# Editing a nanobody against ADP-ribosylation factor-like protein 3

The target was ADP-ribosylation factor-like protein 3 from Araneoidea spiders, possibly a single domain of it: MSVLLNAAENKWKACMIVGGCAVVGISAYTFYSYYQNKRRMIDEGFEDISIIDDSVKKILVLGLSGAGKSTFLCQLSLSENNSMLPDNSGGLNVVSVHCKKGRVLNFSEMGGSENIRMYWYNFVQDTDLLIYIVDSTDEHRLAESVKELRILTACDKLKKTPIIILANKQDLQNAASPESIAAAFGIPELSRQNKIAVFPLEMPPDSDGVSQSVLKVKKIAIDLCLGK

The starting binder was a nanobody (VHH): EVQLQASGGGLVQAGGSLRLSCAASRSLFRSGWFGWYRQAPGKQRELVASIIGDDIKVYPDSVKGRFAISRDNAENTVYLQMNSLKPEDTAVYYCNTFTSSGRDFWGQGTQVTVSS

Backbone model:
């Protein structure tokens, strides 16, 4: 009994030591990679770099209720190795993505219920990227979703702000294709005055970890807000 | 110095092909948004292709399947491959980028003329 307990305890101690060494090694590699990349970018003389510690970019996440906004932020938070869900204390969920050169992208979700949508217009005035999530299976509310985005595009600020429409729930058989979603939104017409595009999103509930489509959207947001 | 430079226009017969090039300065080439636009006389400027990040390519129905946008990181160049050209594709073609600071940059146009 005591010999078996000692052997099990030693196995647990070895697992903890190996796990601790792995965490330290990953952390050191991540820090070394960050430092080397920062030096390389400075050495290459990026013209669009103004101040290394200067900017927080604000990304507003909108969409009708049930479109998948909270799930998107939850997966985005997981991709940042955060154990906490998005902060909801002020009625907004916010997830911060920490990027190279000390830059930060703040993803803020607003509710999509009818009585909250009236405030959307005010918040897009202070936004560097608009993410608009659409439930691709919700034929019944597609026209409503289009109408709400069209109201926002009347804002002059959005002529200077990229808009990414996420055609969510692409894992489901009855989801409208991203091409059908683009047609419904009138993307060719909007593209005359707006920087706007449709991107597929899927976040199946049974999947392990963060969806590849969420990681791609994170990369697109970084590229649009901070450059490649 | 020129920040965006579009080239590769010319006269081509209907059904032919042409490749436009948009050379960008190193700093502008890191933009996450590039677009090709065209403007025929008396018409509004219209988008014909865009590339967002590495993977999102957008085309209007009028050119879908005929035009292809691409990036070449080694050359700091964005291309527009135009195939199966039609007389209605005749226009001045412009490349555009949109930087992280919210500024639009436009290249000088290059004339494309498609004869029937």
């Amino acid at each position: 009994m005591s010999v078996l307990l000692n052997a099990a305890e030693n196995k647990w101690k070895a697992c903890m030591i190996v796990g601790g060494c792995a965490v330290v090694g990953i952390s050191a590699y991540t820090f070394y990679s960050y430092y080397q990349n920062k030096r390389r970018m400075i050495d290459e003389g990026f013209e669009d770099i103004s101040i290394i510690d200067d900017s927080v970019k604000k990304i507003l996440v909108l969409g009708l209720s049930g479109a998948g906004k909270s799930t998107f932020l939850c997966q985005l938070s997981l991709s940042e190795n955060n154990s906490m869900l998005p902060d909801n204390s002020g009625g907004l969920n916010v997830v911060s993505v920490h990027c190279k050169k000390g830059r930060v992208l703040n993803f803020s979700e607003m509710g999509g219920s009818e009585n909250i949508r009236m405030y959307w217009y005010n918040f897009v005035q202070d936004t560097d990227l608009l993410i608009y999530i659409v439930d691709s299976t919700d034929e019944h509310r597609l026209a409503e979703s289009v109408k709400e985005l069209r109201i926002l595009t009347a804002c002059d600020k959005l002529k200077k702000t990229p808009i990414i429409i996420l055609a969510n729930k692409q894992d489901l058989q009855n989801a409208a294709s991203p091409e059908s979603i683009a047609a419904a939104f009138g993307i060719p017409e909007l593209s005359r005055q707006n920087k706007i595009a449709v991107f597929p999103l899927e976040m199946p509930p049974d999947s392990d970890g963060v969806s590849q489509s969420v990681l791609k959207v994170k990369k697109i947001a970084i590229d649009l807000c901070l450059g490649k | 110095e020129v920040q965006l430079q579009a080239s590769g226009g010319g006269l081509v017969q209907a059904g032919g092909s042409l490749r436009l090039s948009c050379a960008a300065s190193r700093s502008l080439f890191r933009s996450g948004w590039f677009g090709w636009y065209r403007q025929a006389p008396g018409k509004q400027r219209e988008l014909v292709a865009s590339i967002i990040g590495d993977d999102i390519k957008v085309y209007p129905d009028s050119v879908k399947g005929r035009f292809a946008i691409s990036r070449d990181n080694a050359e700091n160049t964005v291309y527009l491959q135009m195939n199966s050209l039609k007389p209605e594709d005749t226009a001045v073609y412009y490349c555009n980028t949109f930087t992280s600071s919210g500024r639009d940059f436009w290249g000088q146009g290059t004339q494309v003329t498609v004869s029937s």

Residues are numbered sequentially along each chain, without an antibody numbering scheme. The site on the target took in strand residues I196 to F199, a helix running through K219, D223 and L224, the chain end at K228, and loops bearing D128, K160, P162 and K195. The nanobody met it with all three binding loops, CDR1 to CDR3, and part of its framework.

All structures and outcomes here were computed, and none was confirmed by experiment. Each candidate was made from and compared with the incumbent, the best design up to that point.

## 1. Position 30

With R to D at position 30, in CDR1, computed binding stayed about level. Both residues formed a backbone-to-backbone hydrogen bond with target K228, which probably explains why reversing the side chain's charge mattered so little. Binder Y37 lost its hydrogen bond to target K195 without evident cost. The starting design remained the incumbent.

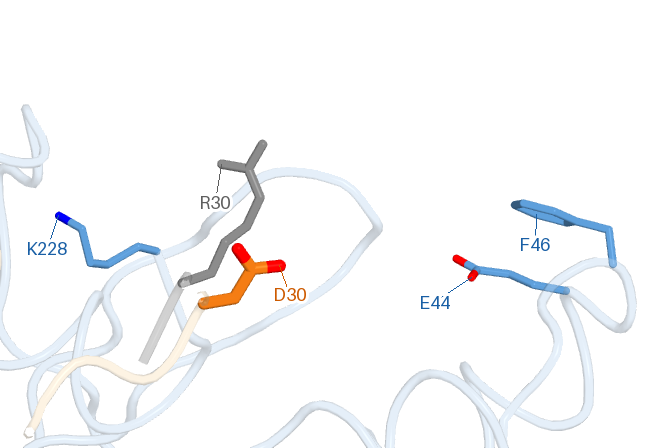
R to D at binder position 30 near target E44, F46 and K228, with the old side chain gray, the new one orange and target residues blue. Dashes in these pictures mark polar contacts in a single prediction; the text goes by what most predictions agree on, which may be fewer bonds.

## 2. Positions 30 and 52

Combining R to L at position 30 with I to V at position 52 made predicted affinity decrease sharply. The complex could not be modelled reliably, so the new contacts were unknown. In the incumbent, I52 of CDR2 had rested against target L224. Valine is one carbon shorter and may have reached it less well, but the leucine could also have contributed. Neither edit was kept.

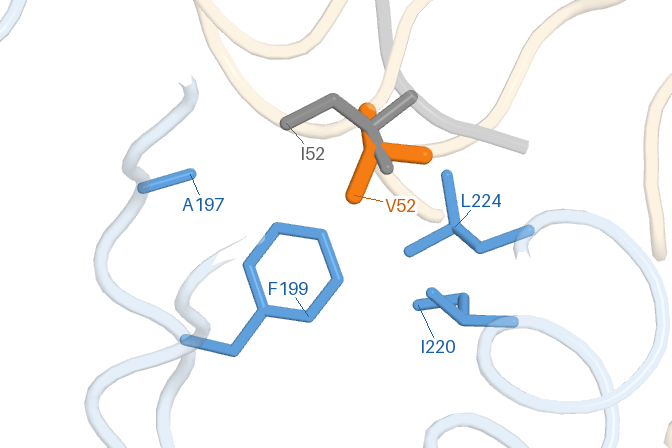
I to V at binder position 52, with target A197, F199, I220 and L224.

## 3. Positions 27 and 52

S to N at position 27, together with I to V at position 52, was strongly disfavored by the calculation. Again no dependable arrangement of the chains emerged. S27, in CDR1, had made no consistent contact with the target. Suspicion therefore fell on the valine shared with the previous candidate, although it was never tested alone. The incumbent stood.

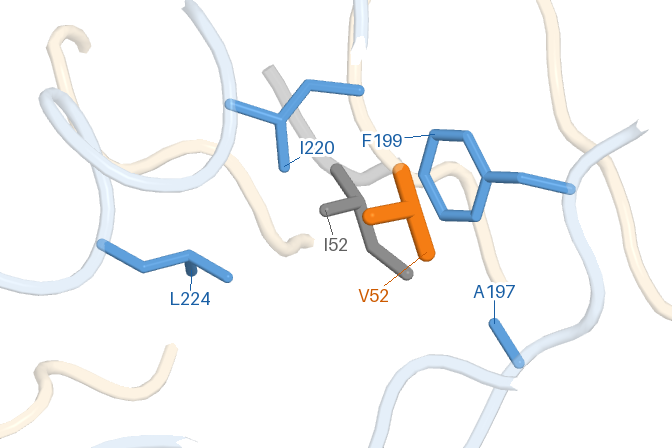
I to V at binder position 52, shown beside target A197, F199, I220 and L224.

## 4. Positions 32 and 102

G to A at position 32 and G to R at position 102 made computed binding go up. Both glycines had only grazed the target. In CDR1, the alanine now fitted against target D223 and L224. In CDR3, the arginine formed a salt bridge with target D128, hydrogen-bonded to the backbone of T127 and lay along K160 and P162.

Binder W33 also gained contact with target P162, I164 and A197, while binder I52 left target L224. Both new side chains plausibly filled unused space, though their separate shares were unknown. This candidate became the incumbent.

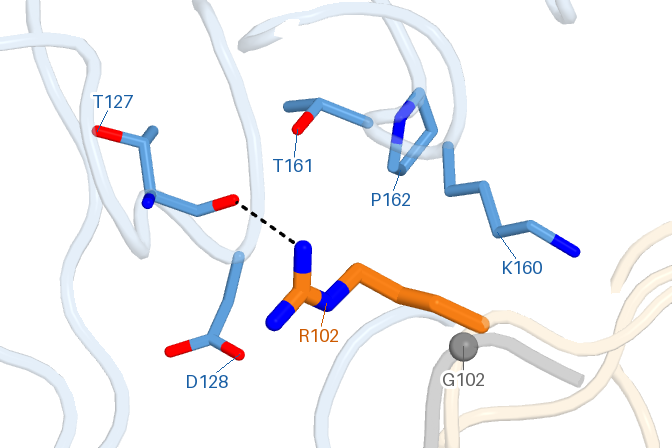
G to R at binder position 102, with target T127, D128, K160, T161 and P162.

## 5. Position 53

After G to R at position 53, in CDR2, predicted affinity decreased. The glycine had skimmed target D223 and K228, whereas the arginine lay against K219 and I220 and formed a salt bridge with D223. However, binder D54 lost its salt bridge to target K228, and binder A32 lost contact with target L224. The new ion pair apparently did not repay the disturbance to its neighbours, and the glycine stayed.

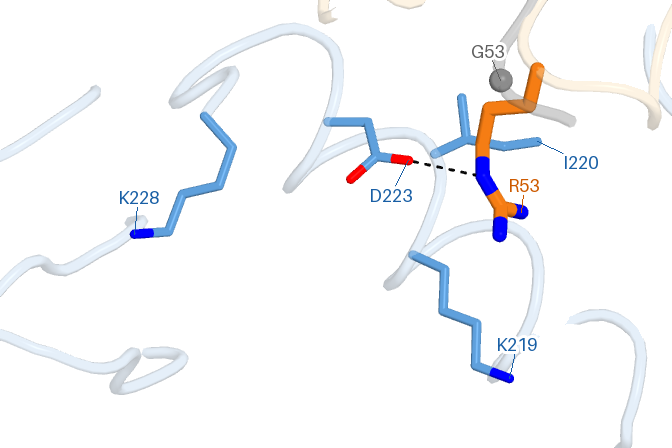
G to R at binder position 53, with target K219, I220, D223 and K228.

## 6. Positions 30 and 54

Computed binding went down with R to G at position 30 and D to N at position 54. The glycine lost the backbone hydrogen bond to target K228, and the uncharged asparagine could not preserve the aspartate's salt bridge to the same residue. Binder R71 also parted from it. A looser hold on the target's chain end was a likely cause, though the edits could not be judged separately. Both were discarded.

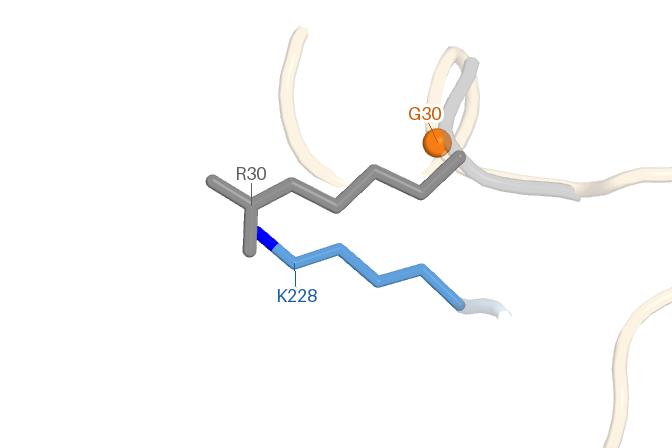
R to G at binder position 30, with target K228.

## 7. Position 102

The calculation disfavored R to F at position 102. The phenylalanine still touched target D128 and P162, but lost the salt bridge to D128, the hydrogen bond to T127 and the contact with K160. Binder R30 also came near the like-charged target R103. The result suggested that arginine's charge and hydrogen bonding supplied something bulk alone could not, and R102 was retained.

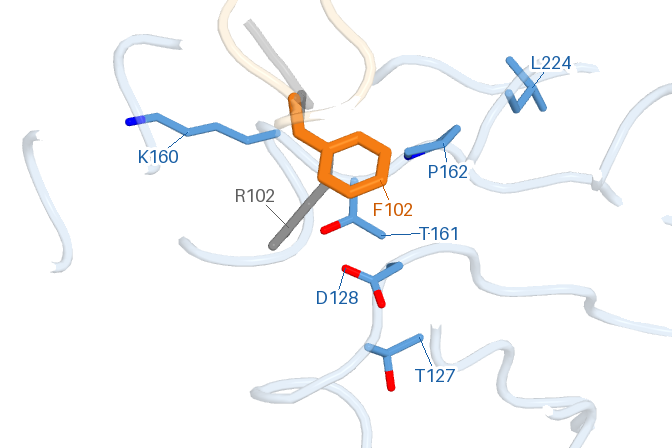
R to F at binder position 102, with target T127, D128, K160 and P162.

## 8. Position 32

A to K at position 32 brought a large decrease in predicted affinity. The alanine had touched target D223 and L224, while the lysine kept only D223, without forming a salt bridge. The nanobody shifted, breaking the R30 hydrogen bond and D54 salt bridge to target K228. There seemed to be room here for a methyl group but not for a long, charged side chain. The alanine stayed.

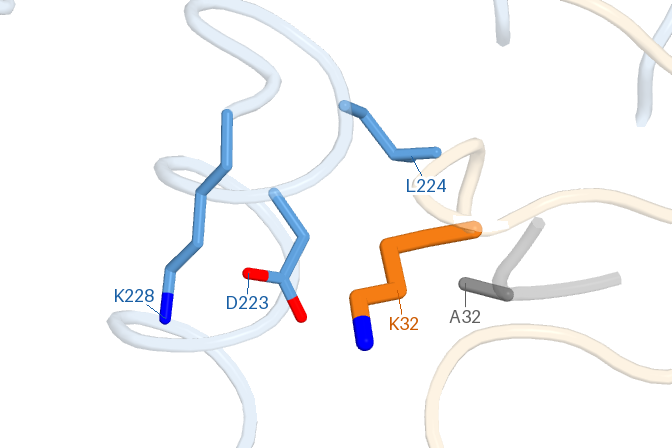
A to K at binder position 32, with target D223, L224 and K228.

## 9. Position 53

With G to P at position 53, computed binding went down steeply. The proline pressed against target D223 and L224 more closely than the glycine had, but the nanobody moved. Binder A32 lost both of those residues, and binder R30 lost its hydrogen bond to target K228, despite new contacts elsewhere. Since arginine had also been disfavored, this position probably needed glycine's small size or backbone freedom. The incumbent was unchanged.

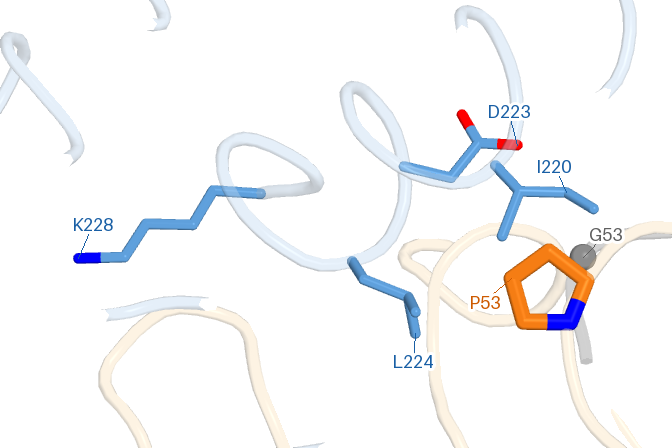
G to P at binder position 53, with target I220, D223, L224 and K228.

## 10. Positions 33 and 98

W to I at position 33, paired with F to W at position 98, was heavily disfavored by the calculation. No trustworthy placement of the nanobody was found. In the incumbent, W33 of CDR1 had spanned target P162, I164, K195, I196, A197 and L224, while F98 of CDR3 lay against K160, P162 and K195. Shrinking the first may have left a cavity, and enlarging the second may have caused crowding. Both original residues were kept.

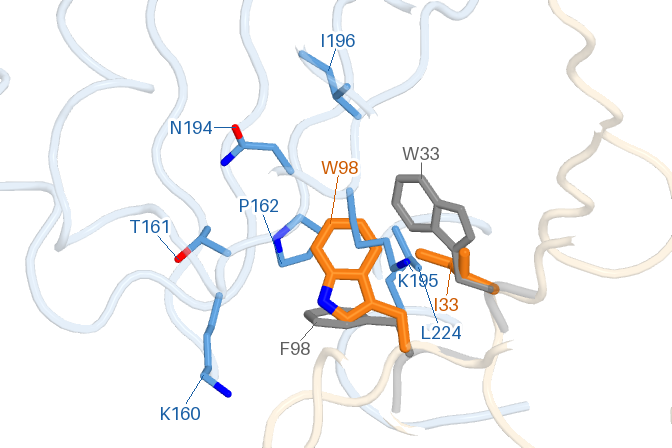
W to I at binder position 33 and F to W at position 98, laid onto the earlier design's pose, with target K160, P162, K195, I196 and L224.

## 11. Positions 56 and 58

Predicted affinity increased with I to L at position 56 and V to Q at position 58, in CDR2. The leucine kept contact with target F199 but gave up I220. Where the valine had only brushed target A197, the glutamine lay against it and hydrogen-bonded to the backbone of I196 and V198. Binder I52 also regained target L224.

A glutamine amide can both donate and accept hydrogen bonds, which suits an exposed strand edge. That was a plausible source of the gain, although neither edit was tried alone. Both entered the incumbent.

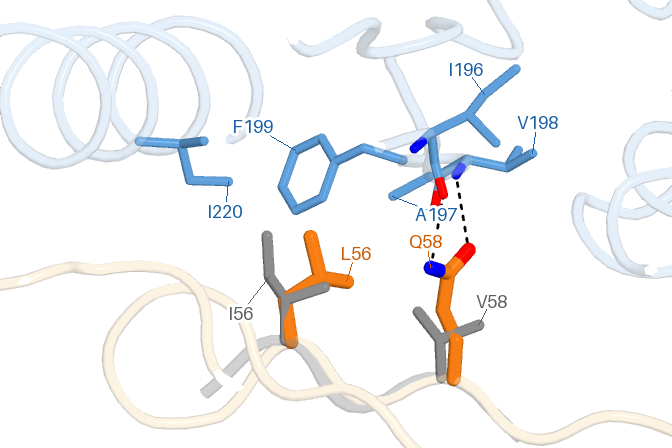
I to L at binder position 56 and V to Q at position 58, with target I196, A197, V198, F199 and I220.

## 12. Position 31

S to D at position 31, in CDR1, sent computed binding far down. Serine and aspartate alike made only glancing contact with target K228, so the contacts did not explain the result. The serine was kept.

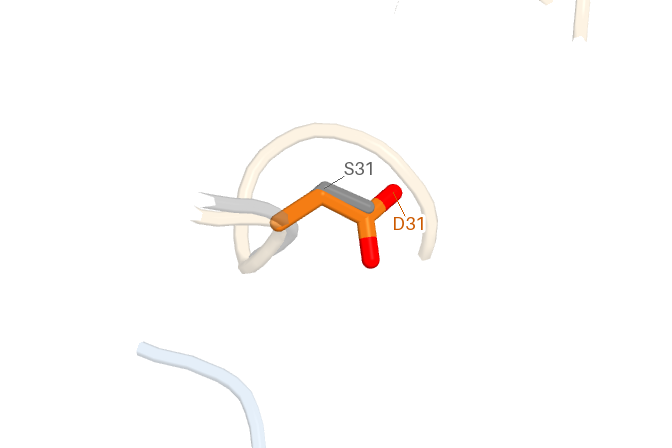
S to D at binder position 31, with no target residue close enough to be drawn.

## 13. Positions 30 and 96

Predicted affinity decreased greatly with R to P at position 30 and N to V at position 96. The binding arrangement was too uncertain to interpret. Previously, R30 had hydrogen-bonded to the backbone of target K228, and N96 of CDR3 to target K195. Proline lacks a backbone NH and valine has no polar side-chain group, so either could have removed an anchor. Neither was carried forward.

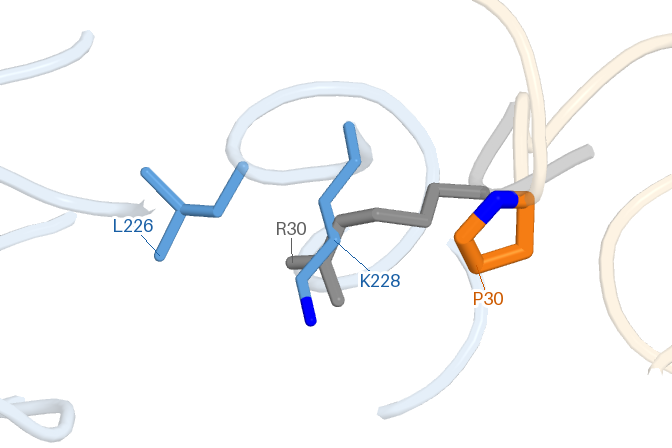
R to P at binder position 30, with target L226 and K228.

## 14. Position 34

F to W at position 34, in CDR1, was favored by the calculation. Neither residue made sustained contact with the target. Nearby, binder A32 gained contact with target K228, and binder D54 formed a salt bridge with target K219, though it also approached the like-charged D223. The larger ring may have acted indirectly, adjusting the loops from within the nanobody. This candidate became the incumbent.

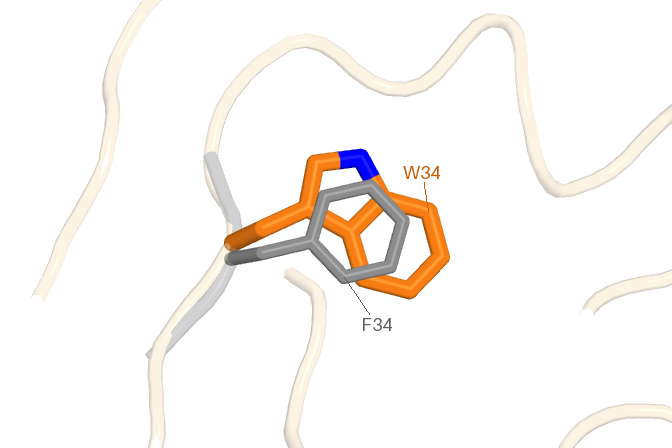
F to W at binder position 34, with no target residue close enough to be drawn.

## The final design and what the target wants

The best design carried G to A at position 32, F to W at 34, I to L at 56, V to Q at 58 and G to R at 102. Its computed binding was far above that of the start, and its interface was modelled with confidence.

Final sequence: EVQLQASGGGLVQAGGSLRLSCAASRSLFRSAWWGWYRQAPGKQRELVASIIGDDLKQYPDSVKGRFAISRDNAENTVYLQMNSLKPEDTAVYYCNTFTSSRRDFWGQGTQVTVSS

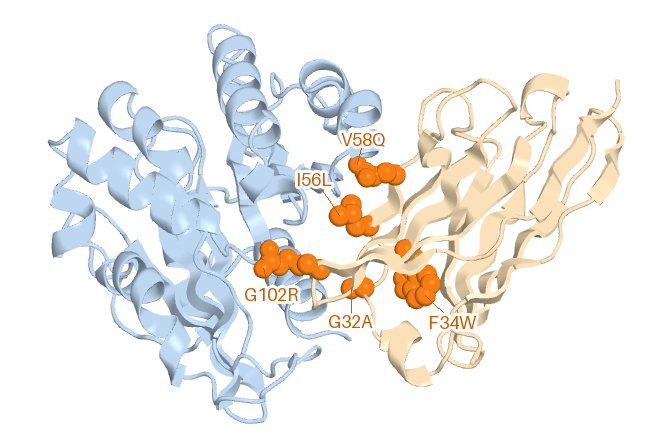
The whole final complex, with the target pale blue, the binder pale orange and side chains that differ from the start as orange spheres.

The predictions favored a nonpolar centre, with binder W33 and F98 over the target surface around P162 and K195, A32 and I52 against target L224, and L56 against target F199. Behind the interface, they preferred tryptophan to phenylalanine at binder position 34.

Around that centre, the favored design placed well-matched polar groups. Binder R102 paired with target D128, Q58 with the backbone of target I196 and V198, and D54 with target K219 and K228. Binder Y37, N96 and D104 surrounded target K195. At position 30, the backbone hydrogen bond to target K228 seemed to matter more than side-chain charge.

The calculations argued against lysine at binder position 32, arginine or proline in place of G53, aspartate at 31 and phenylalanine at 102. Shortening I52 or replacing W33, D54, N96 or F98 also looked risky, though only from paired edits. Overall, the predictions favored adding contacts where there was room while preserving the hold on the target's last helix and chain end.